Researcher: The target is a YubB ferredoxin-like domain-containing protein from Alphaproteobacteria, possibly just one domain of it, and the binder is an 89-residue minibinder.

Target sequence: MADRVSASIVLGGTMSAADYAELTELIALEGLSIEWDGEPFEPEHRNVGEPLSLCAHEVAFGRFEALEAWCREKRIVYSRWSGSYAGQWGGERVVFSGDGEPAWFAADEDDCVMIGRETAEKLGSMEAIRAHFDAADAKVPPLVVEGSLPERPAA

Starting binder sequence: SPPPPTPEVARIQAEITQALLAIKARLHEVADRSDDRARKDKLFDELYSLIIRFVRSKGRGAPQEEFEEIQRELRELLEKIERLARELQ

In silico complex, binder last:
């Protein structure tokens, strides 16, 4: 029962066909699916015009570290949720806006962002509290793949 | 985009893919038995850094020598994992 929890990630932004090929390899290596308990991801599972939403159970430390690092380097926006692990950490959401450092937010098992008294006092105003929730709810843009490698037609 | 890899590079890439999947599975098995969080974090960080290097090297059509280096580092990582496993017995 080590350090594994359920986790999900929504990602989006504009990338080349070559970057999309890298992304699909990372998704396969991380063992992600487009739905809970679903089949492994295949490139055709992507819905054009939408962000890419992925999930897995039993994720080590609740993080998709290779995928998240790759997104940061490629400036791909993401929002990752992970569940709590018995007395060691609480549920969380991590949001990368496409630039700068990812932001961390406490979240419950339904990926609802929440704050406790200490955090509310540190924020210190309703304006800051509202900004905190607005940042956590930042929209992930659609995944746009520019150009593509030639694909062999299906026979 | 880069040209397709030569047959030899493609073979090495396939070997790396199989090794990464096996090492990931093995690391999860060993890490489940360990309470040493810092050591587990370091091993997972090493694995995910190699995954990113491999994916990028593939995407830009890196030369064979680069994939051979990744293979060597994967073997070194596996040795670290198996050392941890022996300490837990």
């Amino acid at each position: 029962m080590a350090d594994r929890v359920s986790a999900s990630i929504v990602l989006g932004g504009t990338m080349s066909a070559a970057d999309y090929a890298e992304l699909t390899e990372l998704i396969a290596l991380e063992g992600l699916s487009i739905e809970w308990d679903g089949e492994p991801f295949e490139p055709e599972h992507r819905n054009v015009g939408e962000p890419l939403s992925l999930c897995a159970h039993e994720v080590a430390f609740g993080r998709f570290e290779a995928l998240e690092a790759w997104c940061r380097e490629k400036r791909i926006v993401y929002s990752r949720w992970s569940g709590s692990y018995a007395g060691q950490w609480g549920g969380e959401r991590v949001v990368f806006s496409g630039d700068g450092e990812p932001a961390w937010f406490a979240a419950d098992e339904d990926d609802c962002v929440m704050i406790g008294r200490e955090t509310a006092e540190k924020l210190g105003s309703m304006e800051a509290i509202r900004a905190h929730f607005d940042a956590a709810d930042a929209k992930v843009p659609p995944l746009v793949v520019e150009g593509s490698l030639p694909e062999r037609p299906a026979a | 985009s880069p040209p397709p890899p030569t047959p030899e590079v493609a073979r090495i890439q396939a070997e790396i893919t199989q090794a990464l999947l096996a090492i990931k599975a093995r690391l999860h098995e060993v890490a489940d038995r360990s309470d040493d969080r810092a050591r587990k974090d370091k091993l997972f960080d090493e694995l995910y850094s190699l995954i990113i290097r491999f994916v990028r090297s593939k995407g830009r059509g890196a030369p064979q020598e680069e994939f051979e280096e990744i293979q060597r580092e994967l073997r070194e990582l596996l040795e670290k994992i198996e050392r941890l496993a022996r300490e837990l017995q």

What is the site like?

Modeller: It is a helical surface where the target's nonpolar Leu26, Leu29 and Ala66 lie among glutamates, beside a loop carrying Phe61. Two binder helices rest against it. All structures and outcomes here are computed, and no experiment supports them.

Researcher: The first step mutates the binder's serine 1 to tryptophan, in a loop, and lysine 24 to phenylalanine, in helix 1. What happens?

Modeller: There is a large predicted loss, so the starting design stays. Ser1 has no lasting contact, whereas Lys24 hydrogen-bonds to the backbone of target Leu29 and forms a salt bridge with Glu30. Phenylalanine can do neither, a plausible cause, but the variant cannot be placed reliably on the target.

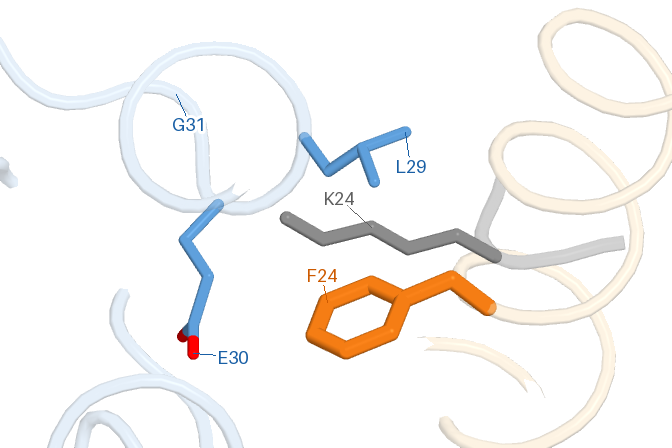
Lysine 24 to phenylalanine, with the old side chain gray, the new one orange, and target Leu29, Glu30 and Gly31 blue. The close-ups each come from a single predicted structure, whose polar contacts are dashed; the text follows the consensus of the predictions, so the two can differ.

Researcher: What about phenylalanine 44 to glutamate, in helix 2?

Modeller: Predicted binding is about the same, and the mutation is dropped. The ring rests against target Phe61, which glutamate only grazes, so that packing seems dispensable in this design.

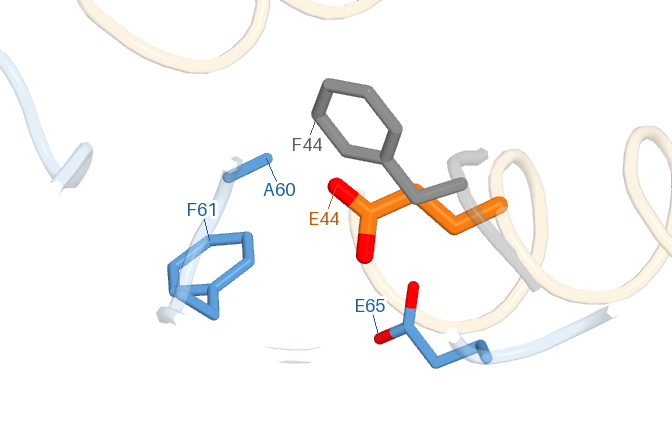
Phenylalanine 44 to glutamate, near target Ala60, Phe61 and Glu65.

Researcher: And aspartate 45 to histidine with isoleucine 51 to methionine, both in helix 2?

Modeller: The pair comes out far ahead in the prediction and becomes the best design so far. Asp45 has no stable partner, while His45 lies against target Glu65 and hydrogen-bonds to it. Met51 settles onto target Leu29, which isoleucine only brushes. Elsewhere, binder Asp41 gains contacts with target Phe61 and Arg63, and binder Lys24 loses its salt bridge. Replacing an acid with a hydrogen-bond donor probably suits this acidic surface, though neither mutation is tested alone.

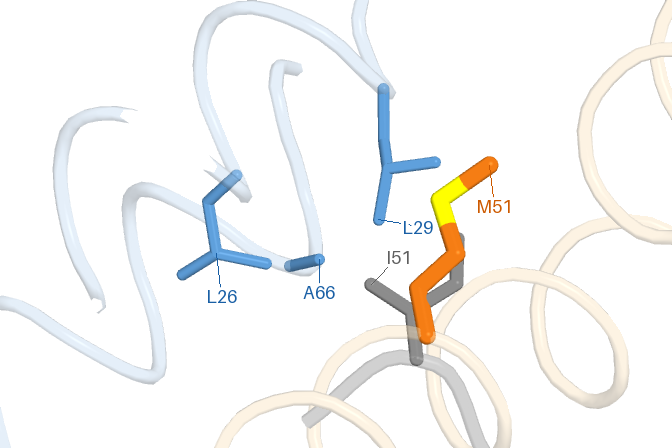
Isoleucine 51 to methionine, with target Leu26, Leu29 and Ala66.

Researcher: How do leucine 20 to valine and aspartate 32 to isoleucine, in helix 1, compare with that?

Modeller: The calculation disfavors them, and neither is kept. Valine, like leucine, touches target Leu29. Ile32 trades a salt bridge with target Arg4 for contact with Asp3, and binder His28 loses its hydrogen bond to Arg4. The cost may come from the shorter valine or from putting a greasy side chain among charges.

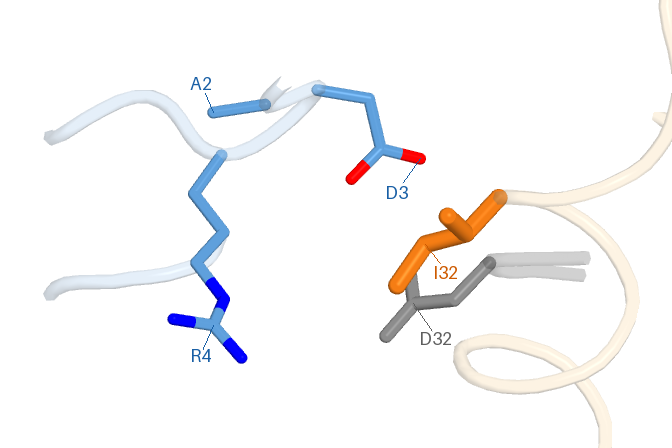
Aspartate 32 to isoleucine, beside target Ala2, Asp3 and Arg4.

Researcher: In the same helix, what of histidine 28 to lysine with aspartate 32 to alanine?

Modeller: The prediction is level, so the best design so far stands. Lys28 still lies along target Arg4 but hydrogen-bonds to the backbone of target Glu58 instead. Ala32 gives up the Arg4 salt bridge, which is either worth little or offset by new contacts.

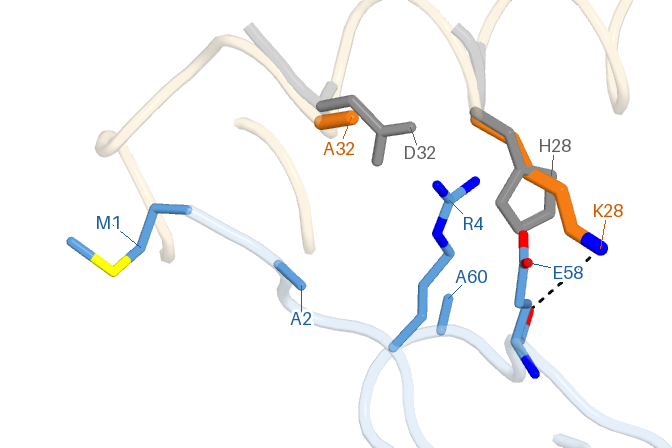
Histidine 28 to lysine and aspartate 32 to alanine, with target Met1, Arg4 and Glu58.

Researcher: What does aspartate 41 to arginine do in helix 2?

Modeller: It brings a predicted gain and is carried forward. Both side chains touch target Phe61, but arginine replaces a salt bridge to target Arg63 with a like-charge pairing, which alone looks unfavorable. However, Asp41's repulsion with target Glu65 disappears, and binder Arg37 leaves Phe61 and pairs with target Asp3. Those changes may outweigh the cost.

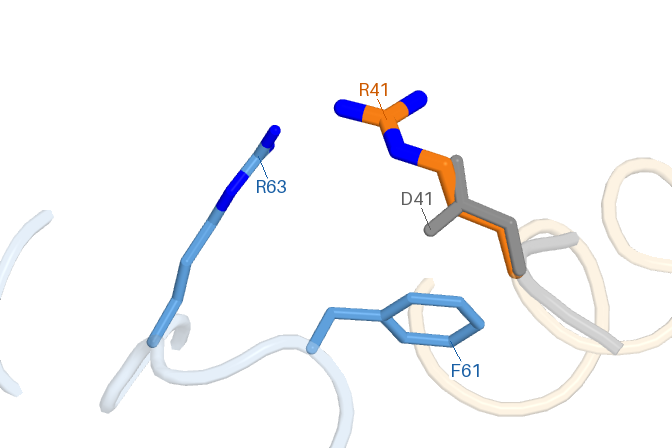
Aspartate 41 to arginine, next to target Phe61 and Arg63.

Researcher: What about aspartate 32 to asparagine, plus aspartate 35 to leucine in the loop between the helices?

Modeller: The calculation has no real preference, and both are set aside. Asn32 hydrogen-bonds to target Arg4 in place of the salt bridge, and Leu35 touches target Met1 as aspartate does. Keeping similar partners may explain the tie, despite hydrogen bonds lost nearby.

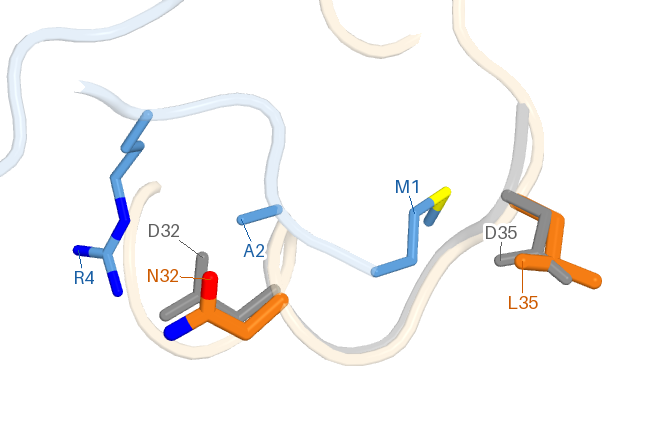
Aspartate 32 to asparagine and aspartate 35 to leucine, with target Met1, Ala2 and Arg4.

Researcher: And arginine 37 to tyrosine with glycine 59 to proline, both in helix 2?

Modeller: Predicted binding is weaker, so neither stays. Tyr37 remains against target Asp3 but lacks arginine's salt bridge to it and hydrogen bond to target Gln88. Pro59 makes fuller contact with target Glu22, yet proline has no backbone amide hydrogen and can strain a helix. Either mutation could be responsible.

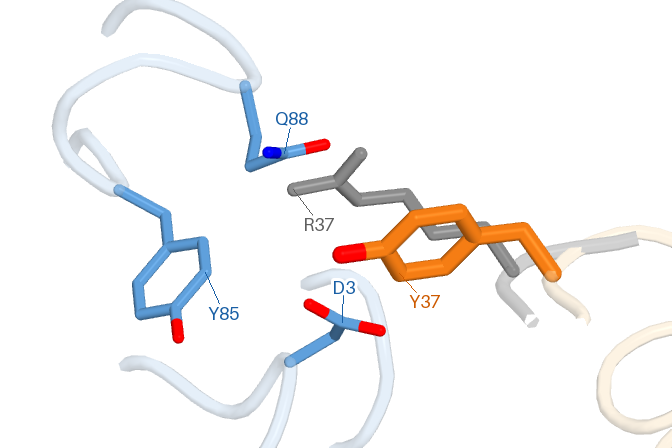
Arginine 37 to tyrosine, near target Asp3, Tyr85 and Gln88.

Researcher: How does aspartate 32 to alanine fare alongside lysine 42 to alanine, a helix 2 mutation?

Modeller: There is no clear predicted change, and they are not adopted. Position 42 has no lasting target contact either way. Ala32 loses the salt bridge to target Arg4 but keeps a backbone hydrogen bond with Met1, which needs no particular side chain. The charge again looks optional.

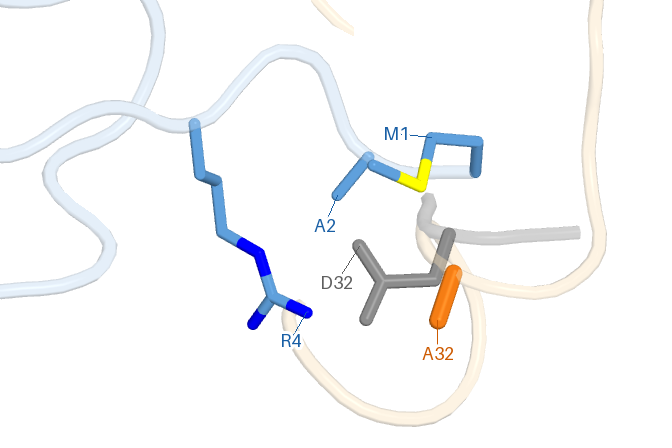
Aspartate 32 to alanine, beside target Met1, Ala2 and Arg4.

Researcher: What follows from phenylalanine 44 to alanine and valine 55 to phenylalanine, in helix 2?

Modeller: The variant falls far behind in the prediction and is discarded. Ala44 gives up close packing with target Ala60 and Phe61. Phe55 retains valine's contacts with target Glu22, Glu25 and Leu26 and adds Leu29. Since glutamate is tolerated at 44 in an earlier design, crowding at 55 is a reasonable suspect, though this step cannot separate the two.

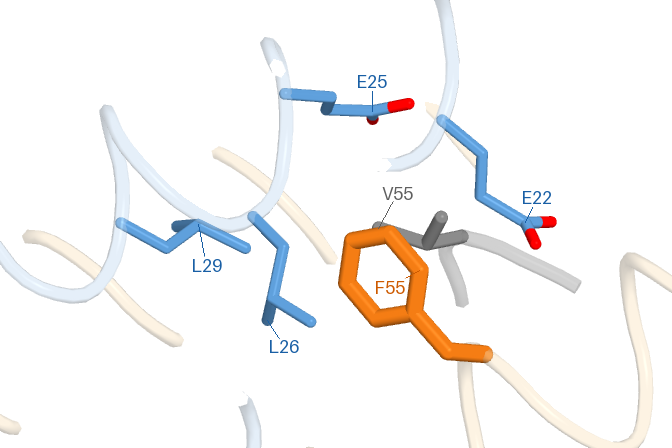
Valine 55 to phenylalanine, among target Glu22, Glu25, Leu26 and Leu29.

Researcher: And leucine 20 to lysine with valine 55 to asparagine, one in each helix?

Modeller: Predicted binding is much weaker, and both are dropped. Leu20 normally covers target Leu29, and Val55 covers Leu26. The variant has no dependable bound arrangement, so I can only infer that charged or polar replacements suit those leucines poorly.

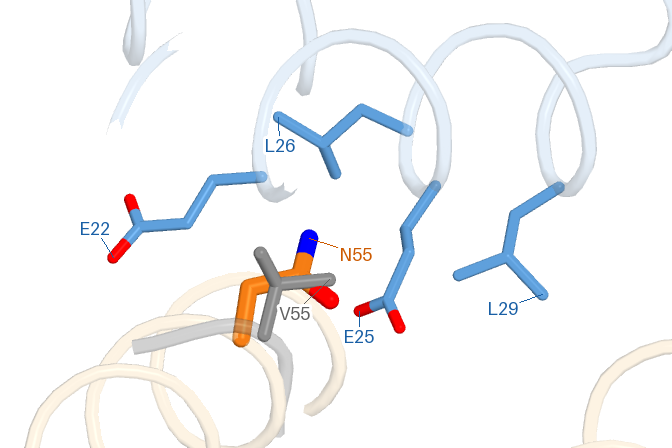
Valine 55 to asparagine, overlaid on the earlier design's pose, with target Glu22, Glu25, Leu26 and Leu29.

Researcher: What about phenylalanine 44 to tyrosine and isoleucine 52 to tyrosine, in helix 2?

Modeller: This step is favored by the calculation and gives the best design so far. Tyr44 keeps the ring's contacts with target Ala60 and Phe61. Where Ile52 touches target Ala66, the longer Tyr52 reaches Ala69 and Trp70. Binder Met51 also gains target Leu26, and binder Arg56 pairs with Glu22. The new aromatic packing may drive the gain, but Tyr44 could contribute.

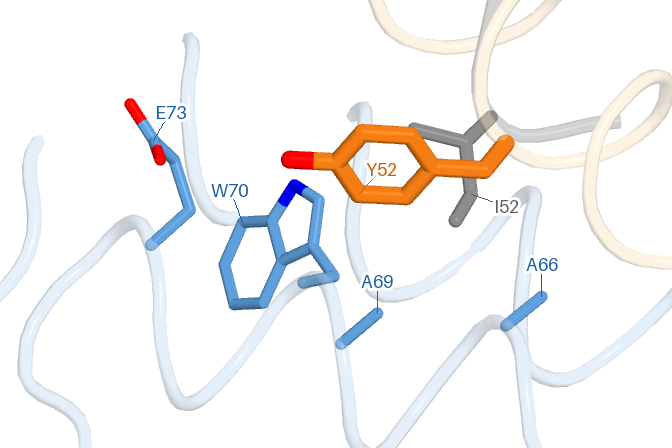
Isoleucine 52 to tyrosine, with target Ala66, Ala69, Trp70 and Glu73.

Researcher: How do histidine 28 to phenylalanine and methionine 51 to isoleucine do?

Modeller: They roughly tie in the prediction and are not retained. Phe28 stays against target Arg4 and adds a backbone hydrogen bond. Ile51 keeps target Leu29 but loses methionine's reach to Leu26, Glu30 and Ala66. Either that reach matters little or new hydrogen bonds compensate, including binder Tyr44's to Arg4.

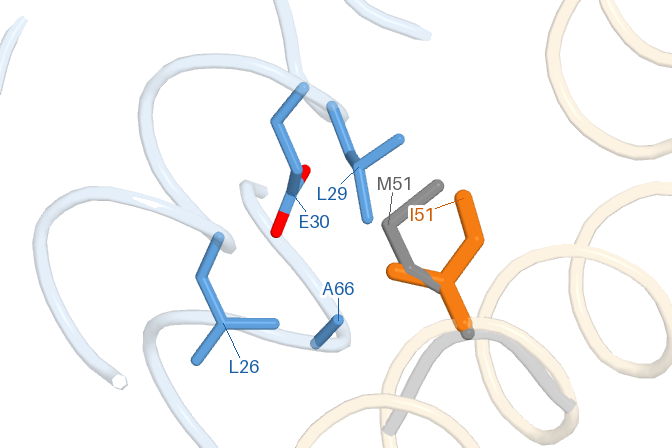
Methionine 51 to isoleucine, near target Leu26, Leu29, Glu30 and Ala66.

Researcher: And serine 1 to histidine, at the binder's tip, with lysine 58 to serine, in helix 2?

Modeller: Predicted binding hardly moves, so the design is unchanged. Ser1 only skims target Ala18, and histidine finds no steady partner. The short Ser58 loses lysine's salt bridge to target Glu25, perhaps cheaply because water competes for such pairs at an interface's edge.

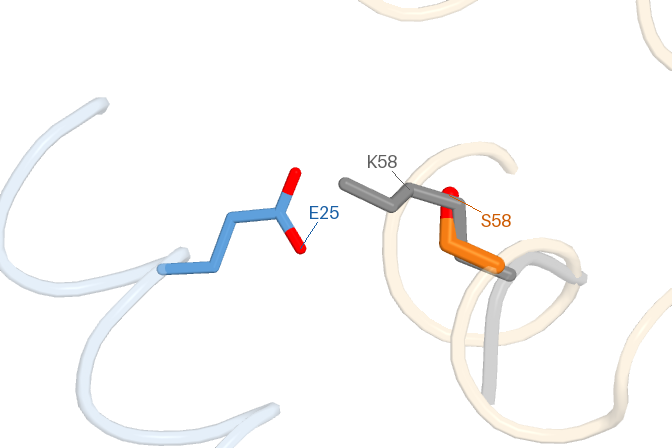
Lysine 58 to serine, beside target Glu25.

Researcher: What if isoleucine 12 to leucine, in helix 1, accompanies methionine 51 to isoleucine?

Modeller: The calculation rates it about even, and neither is kept. Position 12 makes no lasting contact in either form, while Ile51 holds target Leu29 and Ala66 and releases Leu26 and Glu30. This repeated tolerance hints that His45 matters more than Met51 in their shared gain, although the surrounding design now differs.

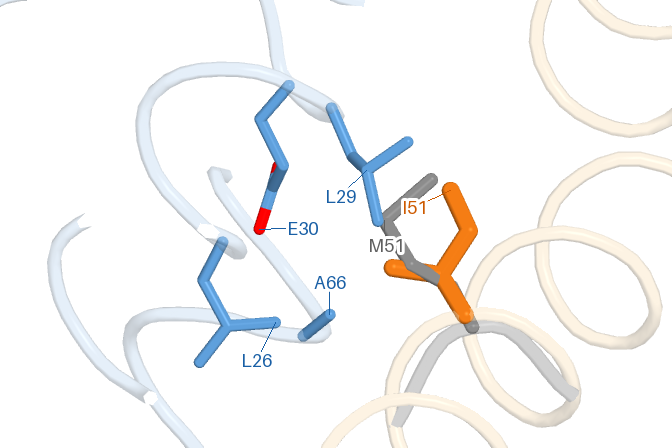
Methionine 51 to isoleucine, with target Leu26, Leu29, Glu30 and Ala66.

Researcher: Which design ranks highest overall?

Modeller: The one combining aspartate 41 to arginine, phenylalanine 44 to tyrosine, aspartate 45 to histidine, isoleucine 51 to methionine and isoleucine 52 to tyrosine. It comes out far ahead of the start in the prediction, with a confidently modelled interface.

Its sequence is: SPPPPTPEVARIQAEITQALLAIKARLHEVADRSDDRARKRKLYHELYSLMYRFVRSKGRGAPQEEFEEIQRELRELLEKIERLARELQ

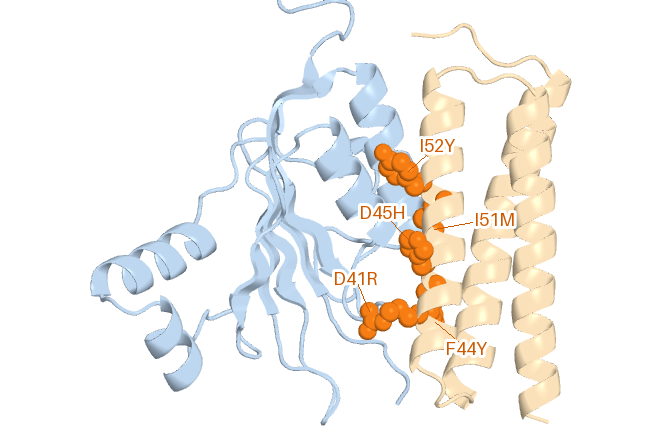
The whole final complex, with the target pale blue, the binder pale orange, and side chains that differ from the start as orange spheres.

Researcher: So what does this target want from a binder?

Modeller: The predictions favor nonpolar cover for target Leu26 and Leu29, supplied by binder Leu20, Leu21, methionine or isoleucine at 51, and a compact Val55. They also favor aromatic rings along helix 2, with Tyr44 on target Phe61 and Tyr52 on Ala69 and Trp70. Between them, binder Tyr48 covers target Glu65 and Ala66, though it is never varied.

Around that core, they favor hydrogen-bond donors and positive charge: binder His45 for target Glu65, Arg37 for Asp3 and Gln88, and Lys24 for the Leu29 backbone. Arginine over aspartate at 41 is the only predicted gain traced to a single mutation. The salt bridges from binder positions 32 and 58 appear optional.

The calculation disfavors designs with a bulky or polar residue at 55, valine or lysine at 20, aromatics at 24 or 37, isoleucine at 32, or proline at 59. Each of those comes paired with another mutation, so avoiding it is a precaution rather than a firm rule.